User: The target is the methylated-DNA--protein-cysteine methyltransferase from Opitutaceae, possibly one domain of it, and the binder is a nanobody. What does the target do, and where does the nanobody sit? Both chains are numbered sequentially from their first residue.
Target sequence: MNTYFCATLSTPCGPFSLCVDATGALVATAFGDTTALHGRLKSCQRLDDNSSVGATEGATSYHLIGDKCRVAPWVEEVRAYFAEERRDFDLPLAAIGSAFQQRVWSALRSIPFGETRSYGDLARALGTAPRAVGRANATNPICLIVPCHRVIGADGSLTGFAFGENIKRQLLEHERSVAMAPARTLAATG
Starting nanobody: QVQLVESGGGLVQAGASLRLSCAASGSSVNGLFPKFGWYRQAPGKQRELVAAIRSALSVTNYADSVKGRFTISRDRAKNMVYLQMNSLKPEDTAVYYCNFWGATLTGVEDSWGQGTQVTVSS

This is the structural model for those sequences.
Amino acid sequence: MNTYFCATLSTPCGPFSLCVDATGALVATAFGDTTALHGRLKSCQRLDDNSSVGATEGATSYHLIGDKCRVAPWVEEVRAYFAEERRDFDLPLAAIGSAFQQRVWSALRSIPFGETRSYGDLARALGTAPRAVGRANATNPICLIVPCHRVIGADGSLTGFAFGENIKRQLLEHERSVAMAPARTLAATG
Amino acid sequence: QVQLVESGGGLVQAGASLRLSCAASGSSVNGLFPKFGWYRQAPGKQRELVAAIRSALSVTNYADSVKGRFTISRDRAKNMVYLQMNSLKPEDTAVYYCNFWGATLTGVEDSWGQGTQVTVSS
Repeated sequence: MNTYFCATLSTPCGPFSLCVDATGALVATAFGDTTALHGRLKSCQRLDDNSSVGATEGATSYHLIGDKCRVAPWVEEVRAYFAEERRDFDLPLAAIGSAFQQRVWSALRSIPFGETRSYGDLARALGTAPRAVGRANATNPICLIVPCHRVIGADGSLTGFAFGENIKRQLLEHERSVAMAPARTLAATG
Repeated sequence: QVQLVESGGGLVQAGASLRLSCAASGSSVNGLFPKFGWYRQAPGKQRELVAAIRSALSVTNYADSVKGRFTISRDRAKNMVYLQMNSLKPEDTAVYYCNFWGATLTGVEDSWGQGTQVTVSS
């Protein structure tokens, strides 16, 4: 039985929910409320075991407890990201997934803020097929922080993001706007 | 392509108020993360930022010389950006420009209006 602590905050892309383990490491995020967060947790646990015998309700045993104080450091980093005060996230992660999923998610974390990569580029780097990268990208338990939104089709298509193309576009436009803003837009900040 | 049209400038006495309006149009205007700003340029001076409003969070910032007197706001339904200018001083005399900055997946947009004159007599 795992205990996870969660909170939901408002963002320009809508409600965003996060949960951490007892150490404060981020386990999952979702665009949505705690129902969406449960969806991510259940989906990720189902995909980390290919055994038909091992897929049990016991493998999804967790308690999700609302606790803003335990999640507050992550809530502040997400707020700062959308407020254009932060580009990177510095707090620990504890993503649950198969060894292959972990390799893909690690590769996602290497994509710089404001940049994108194709599914093909990642597939070549990982020695796998683009479709497998796409599945791992779509099942990323820690969206935004593990930047699955930064992977796009070779033709520029925005498929493969678990929360839809509109939110993916919004995140990419945010990052490009921040990365390319001229210095004059910041001259009068206090 | 974003188009910006300023209005509301004029000649007023010190201590008066004016409200500048910026009508914005174009496909990028309704994005979540545009940056709008009011800038001003007095004769012989460089253009300076007066106030900015950014992101859907409506985060604002102001030049020190106008804090407490000026307020920037946005009406998304009407595609308008406003600058409410209270307690005007002769030092506020300038041409005021509306600016839009936004990014898309394929490019950036940096658009300016034509400017509106504000003159504050002592």

Model: Proteins of this family repair alkylated DNA by moving the alkyl group onto one of their own cysteines. The modelled site mixes greasy and charged patches. The target's Pro12 and Phe82 offer hydrophobic surface, Glu84 a negative charge, and the stretch from Arg169 to Arg184 both kinds of chemistry. In the starting design, the binder's CDR1 and CDR2 cover the first two regions, while CDR3 lies along the third. Every structure and every verdict on binding here comes from computation, not from an experiment. The incumbent is the best design so far, beginning with the start.

User: Take L57I/D110Y first. What do those residues do beforehand, and how does the variant fare?

Model: Leu57, in CDR2, packs against the target's Pro12 and Phe82. Asp110, in CDR3, forms a salt bridge with the target's Arg184. With both edits, predicted affinity falls, and the starting design remains the incumbent. The variant has no reliable modelled placement, so its new contacts can't be read. Tyr110 cannot supply the negative charge that Asp110 offers Arg184, which may contribute, but the edits aren't separated.

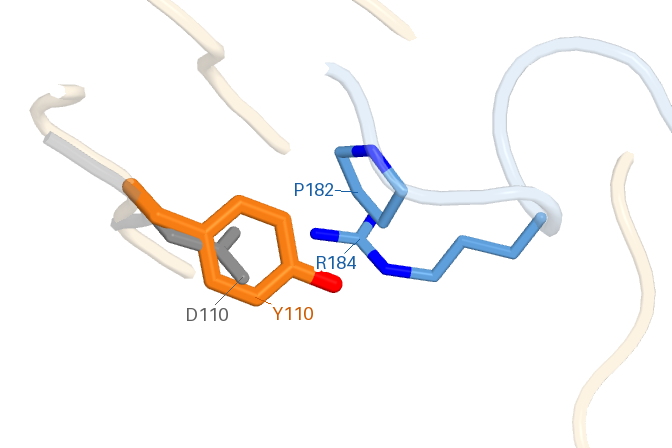
D110Y in close-up, with the old side chain in gray, the new one in orange and the target's Pro182 and Arg184 in blue. Each close-up shows one of several predicted models, with close polar atoms joined by dashes; the text follows the consensus of the predictions, so the two can differ.

User: What about K35R, in CDR1?

Model: Lys35 makes a salt bridge with the target's Glu84. The variant is predicted to bind more tightly, so it becomes the incumbent. Arg35 keeps the salt bridge and also packs against the target's Ala181, while the binder's Trp101 loses a hydrogen bond to the backbone of the target's Ser177. A likely reason is that arginine's larger side chain holds the charge and covers more surface.

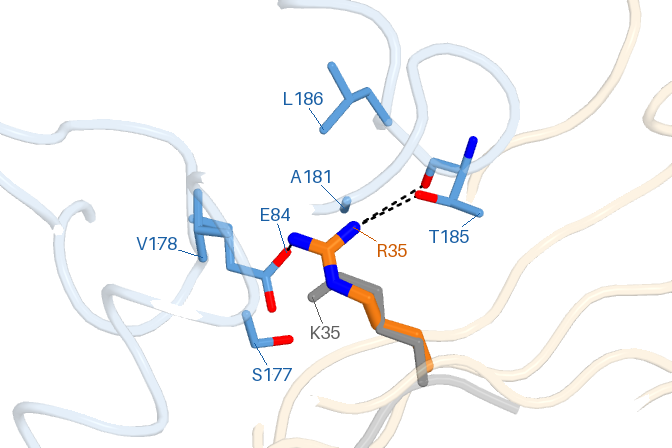
K35R in close-up, with the target's Glu84, Ser177, Val178, Ala181, Thr185 and Leu186.

User: Next is N61M/W101F, one edit in CDR2 and one in CDR3.

Model: Asn61 has only marginal contact with the target's Leu186 and Ala188. Trp101 lies against the target's Met180, Ala181 and Pro182. This variant scores far below the incumbent, which stays. Its pose is too uncertain to show what replaces those contacts. Phenylalanine is smaller than tryptophan and may fill that hydrophobic patch less well, though Met61 could share the blame.

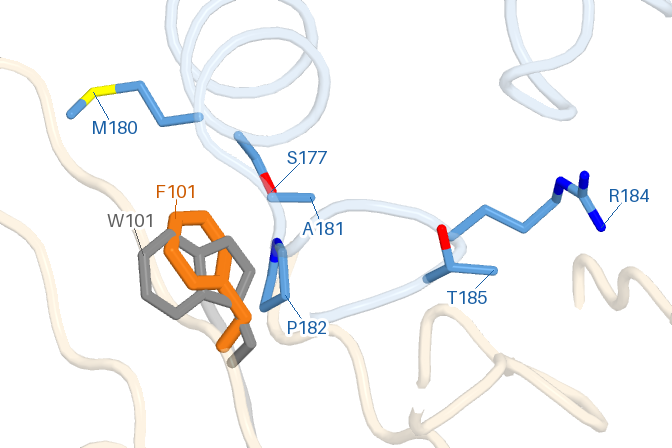
W101F in close-up, with the target's Ser177, Met180, Ala181, Pro182, Arg184 and Thr185.

User: And N99F/L105S, both in CDR3?

Model: Asn99 hydrogen-bonds to the target's Arg184, and Leu105 packs among the target's Leu158, Arg169, Leu172 and Glu173. Predicted binding is much weaker, and the incumbent is unchanged. Again the model gives no dependable placement. The pair swaps a polar residue for a greasy one beside Arg184 and a greasy one for a small polar one near Leu158 and Leu172; either mismatch could matter.

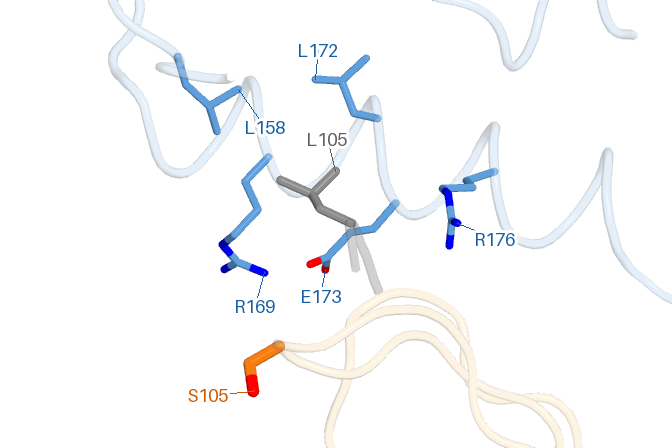
L105S in close-up, with the target's Leu158, Arg169, Leu172, Glu173 and Arg176.

User: Consider G31S/G102L, in CDR1 and CDR3. Do those glycines touch anything?

Model: Neither has a lasting contact with the target. Even so, the variant scores above the incumbent and replaces it. Ser31 and Leu102 make no steady contact either. Elsewhere, the binder's Trp101 now packs on the target's Ser177, while Phe33 gives up its packing on Phe82. These contacts don't explain the gain, and the two edits can't be told apart.

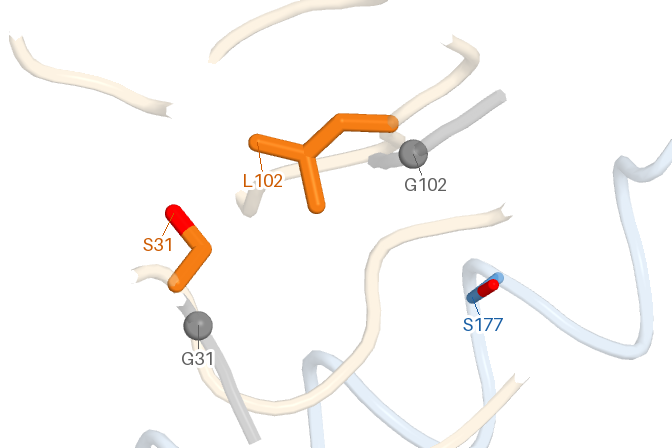
G31S and G102L in close-up, with the target's Ser177.

User: Now T104Y/G107R, again within CDR3.

Model: Thr104 holds the target's Arg176 through a backbone hydrogen bond, and Gly107 has only a fleeting contact with that same arginine. With the edits in place, predicted affinity rises, and this variant takes over as the incumbent. Tyr104 packs on the target's Arg169, Leu172 and Glu173, whereas Arg107 finds no steady partner. The binder's Phe33 regains Phe82 and adds Cys13, and Arg35 trades Ala181 for Thr185. The broad aromatic ring at 104 is a plausible source of the gain, but Arg107 arrived with it.

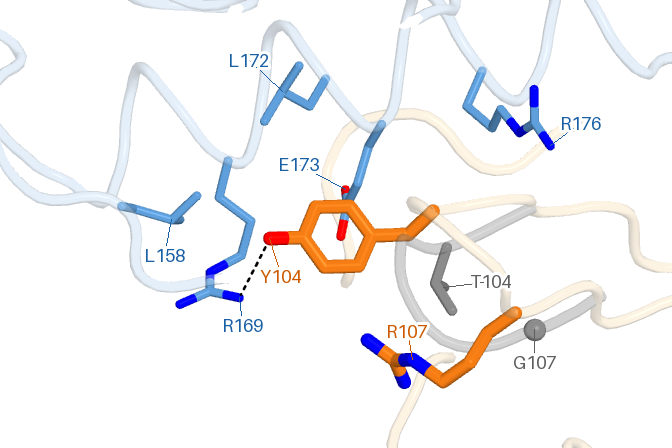
T104Y and G107R in close-up, with the target's Leu158, Arg169, Leu172, Glu173 and Arg176.

User: What if position 35 goes back to lysine, as R35K?

Model: In the incumbent, Arg35 bridges to the target's Glu84 and packs on Thr185. The variant is predicted to bind more weakly, so arginine stays. Lys35 keeps only slight contact with Glu84, and the binder's Leu49 loses its packing on the target's Ala187. Both side chains are positively charged, so charge alone seems not to be enough; arginine's greater bulk probably helps.

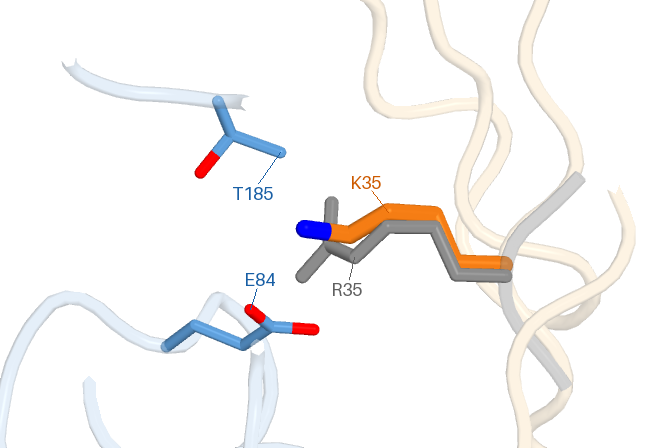
R35K in close-up, with the target's Glu84 and Thr185.

User: Then R35Q/R54L, which changes two arginines.

Model: Arg35 does the work just described. Arg54, in CDR2, also forms a salt bridge with the target's Glu84, packs on it, and hydrogen-bonds to His174. The variant scores far below the incumbent, which is kept. No trustworthy pose emerges. The likeliest reason is electrostatic: neither glutamine nor leucine carries the positive charge that Glu84 attracts. The share of each edit is unknown.

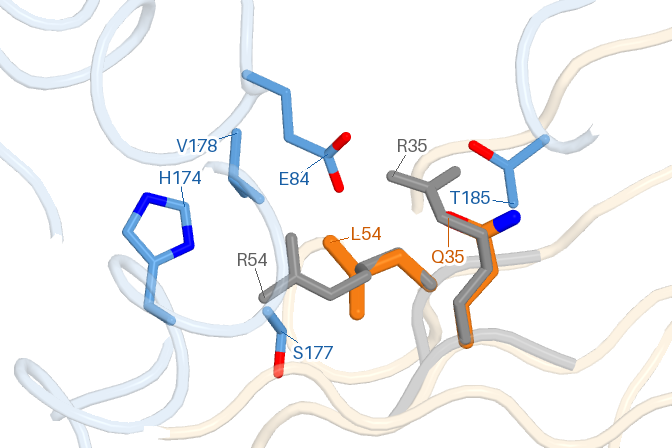
R35Q and R54L in close-up, with the target's Glu84, His174, Ser177, Val178 and Thr185.

User: How does F33G/L105R compare, in CDR1 and CDR3?

Model: Phe33 packs on the target's Pro12, Cys13, Phe82, Gln170, Glu173 and His174. Leu105 now has a backbone hydrogen bond to the target's Arg176. Predicted binding is far weaker, leaving the incumbent in place, and the variant's contacts can't be modelled with confidence. Glycine has no side chain to cover what phenylalanine covers, and Arg105 brings a positive charge close to Arg176. Either could hurt.

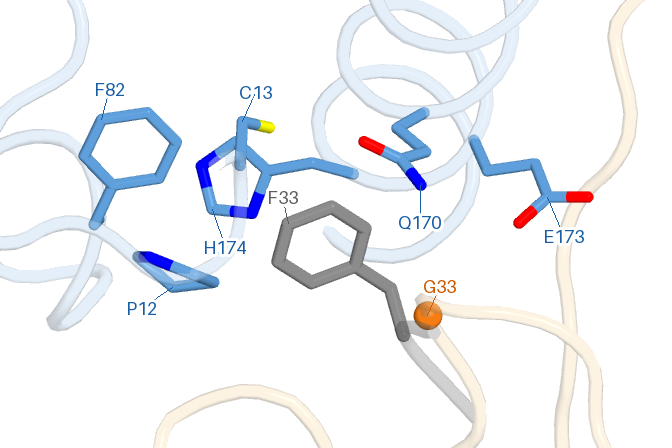
F33G in close-up, with the target's Pro12, Cys13, Phe82, Gln170, Glu173 and His174.

User: Y104F/L105I looks milder on paper. What do the predictions say?

Model: Tyr104 packs on the target's Arg169, Leu172 and Glu173, and Leu105 keeps its backbone hydrogen bond to Arg176. The variant nonetheless falls far short of the incumbent in predicted affinity, and is dropped. With no firm pose, the contacts don't say why. Phenylalanine lacks tyrosine's hydroxyl and isoleucine is shaped differently from leucine, but neither change can be singled out.

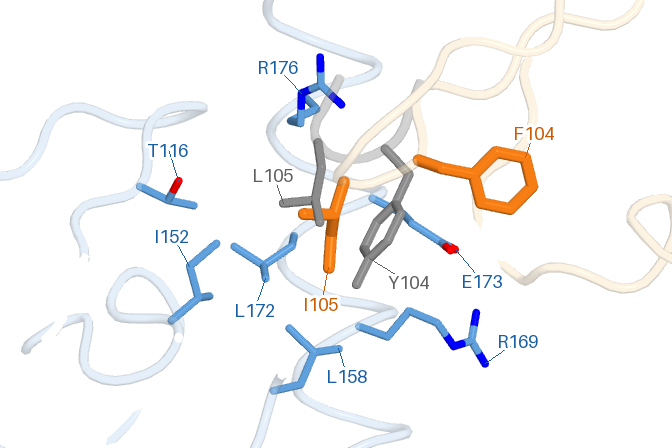
Y104F and L105I in close-up, with the target's Thr116, Ile152, Leu158, Arg169, Leu172, Glu173 and Arg176.

User: What about F33N/L57I?

Model: Phe33 has the broad contacts listed earlier, and Leu57 packs on the target's Pro12 and Phe82. Predicted binding is much weaker, so the incumbent holds. Here the contacts are readable: Asn33 keeps only a hydrogen bond to His174, while Ile57 still reaches Pro12 and Phe82. The binder's Arg54 also loses its hydrogen bond to His174. A small polar side chain probably cannot replace the aromatic ring on this greasy patch, though the pair was tested together.

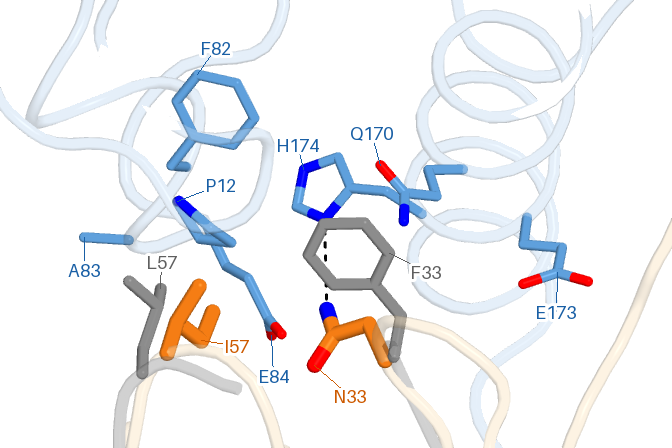
F33N and L57I in close-up, with the target's Pro12, Phe82, Ala83, Glu84, Gln170, Glu173 and His174.

User: And R54K/D110I?

Model: Arg54 engages the target's Glu84 and His174, and Asp110 forms a salt bridge with Arg184. The variant scores far below the incumbent, which survives. The modelled pose is again too unsure to interpret. Lys54 preserves the positive charge, but Ile110 removes the negative charge facing Arg184, a reasonable though unproven explanation.

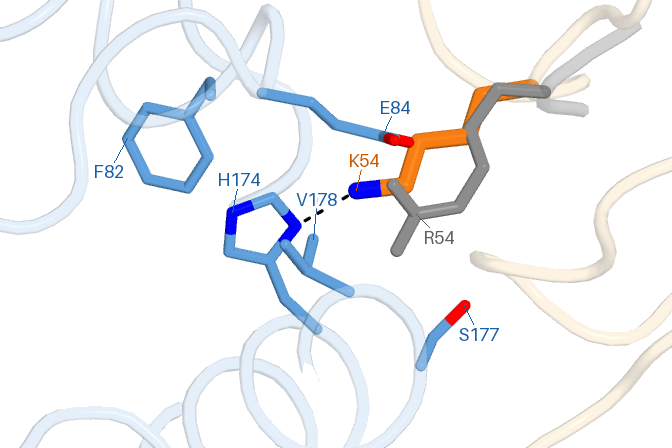
R54K in close-up, with the target's Phe82, Glu84, His174, Ser177 and Val178.

User: Now L32W/L57I, in CDR1 and CDR2.

Model: Leu32 packs on the target's Pro12, Cys13 and Gln170, while Leu57 packs on Pro12 and Phe82. Predicted affinity falls, and the incumbent stays. Trp32 touches only Gln170, and Ile57 only Pro12. The binder's Phe33 gains a backbone hydrogen bond to Glu173, but Arg35 loses its packing on Thr185. The larger tryptophan may fit poorly here, since it covers less of the target than leucine did.

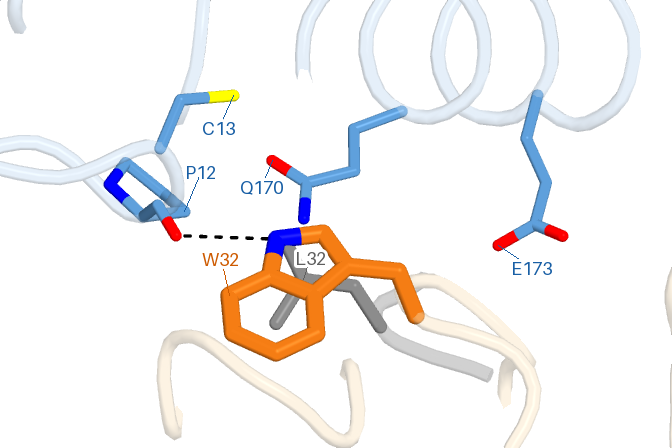
L32W in close-up, with the target's Pro12, Cys13, Gln170 and Glu173.

User: The same two positions can change differently, as L32P/L57D. What happens then?

Model: The starting contacts are those just given for Leu32 and Leu57. This variant is predicted to bind more tightly than the incumbent and takes its place. Pro32 still packs on the target's Pro12 and Gln170, while Asp57 has no steady contact. Meanwhile, the binder's Ser31 gains a hydrogen bond to Glu173, and Tyr39 gains one to the backbone of Arg184. Those new polar contacts may outweigh the lost packing, but which edit matters more is unresolved.

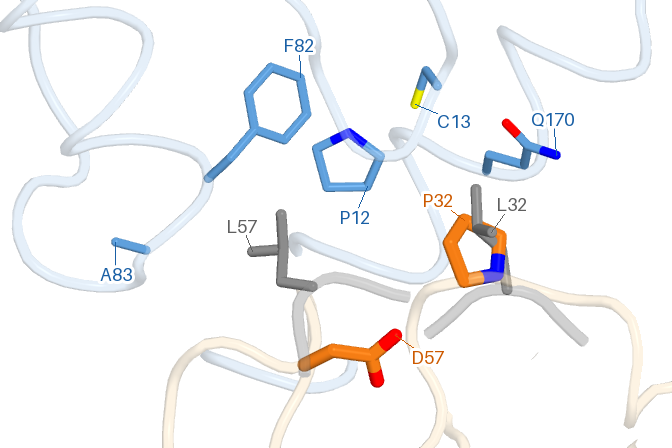
L32P and L57D in close-up, with the target's Pro12, Cys13, Phe82, Ala83 and Gln170.

User: What does L102A do on its own?

Model: Leu102, which had no steady contact when it was introduced, now packs on the target's Glu173. The variant scores far below the incumbent, so leucine stays. Ala102 touches nothing steadily, and the binder's Ser31 loses its hydrogen bond to Glu173. Some contacts appear elsewhere, including one from Arg35 to Ser177, without rescuing the prediction. Alanine is probably too small to reach Glu173.

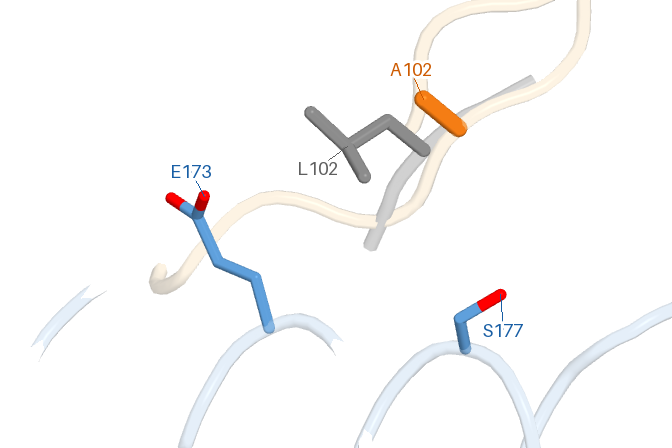
L102A in close-up, with the target's Glu173 and Ser177.

User: Which design stands best overall?

Model: The L32P/L57D variant, which also carries K35R, G31S/G102L and T104Y/G107R. Its predicted affinity is far above that of the starting design, and its modelled interface is confident.
Final design: QVQLVESGGGLVQAGASLRLSCAASGSSVNSPFPRFGWYRQAPGKQRELVAAIRSADSVTNYADSVKGRFTISRDRAKNMVYLQMNSLKPEDTAVYYCNFWLAYLTRVEDSWGQGTQVTVSS

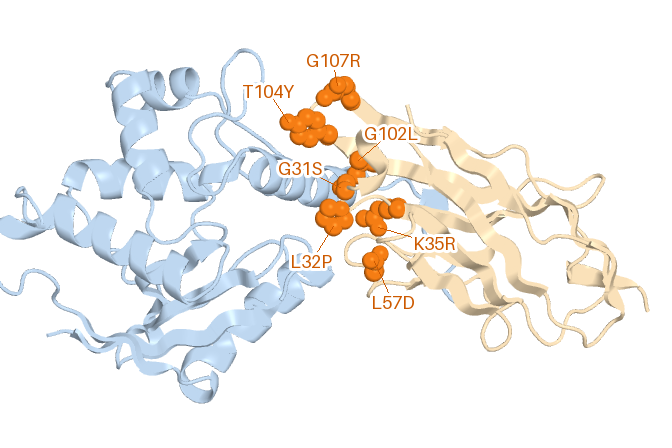
The whole final complex, with the target in pale blue, the binder in pale orange and the side chains that differ from the start as orange spheres.

User: So what does this target want from a binder?

Model: The predictions favor positive charge facing the target's Glu84. Position 35 gives the clearest lesson, because arginine beats lysine in both directions as a lone edit. Arginine at 54 also looks worth keeping, though its replacements were tested only in pairs.

Around Pro12 and Phe82, an aromatic residue at 33 is favored; glycine and asparagine both sit in much weaker pairs. Proline suits 32 better than tryptophan in the pairs tried, and 57 seems able to give up its contact.

In CDR3, leucine at 102 is well supported, since cutting it back to alanine alone is costly. Tryptophan at 101 for the Met180 to Pro182 patch, tyrosine at 104 and leucine at 105 are sensible to retain, with less certainty. Near Arg184, the predictions favor polar Asn99 and negatively charged Asp110.

What to avoid is losing charge opposite Glu84 or Arg184, shrinking the large hydrophobic side chains, and assuming that a mild swap is safe.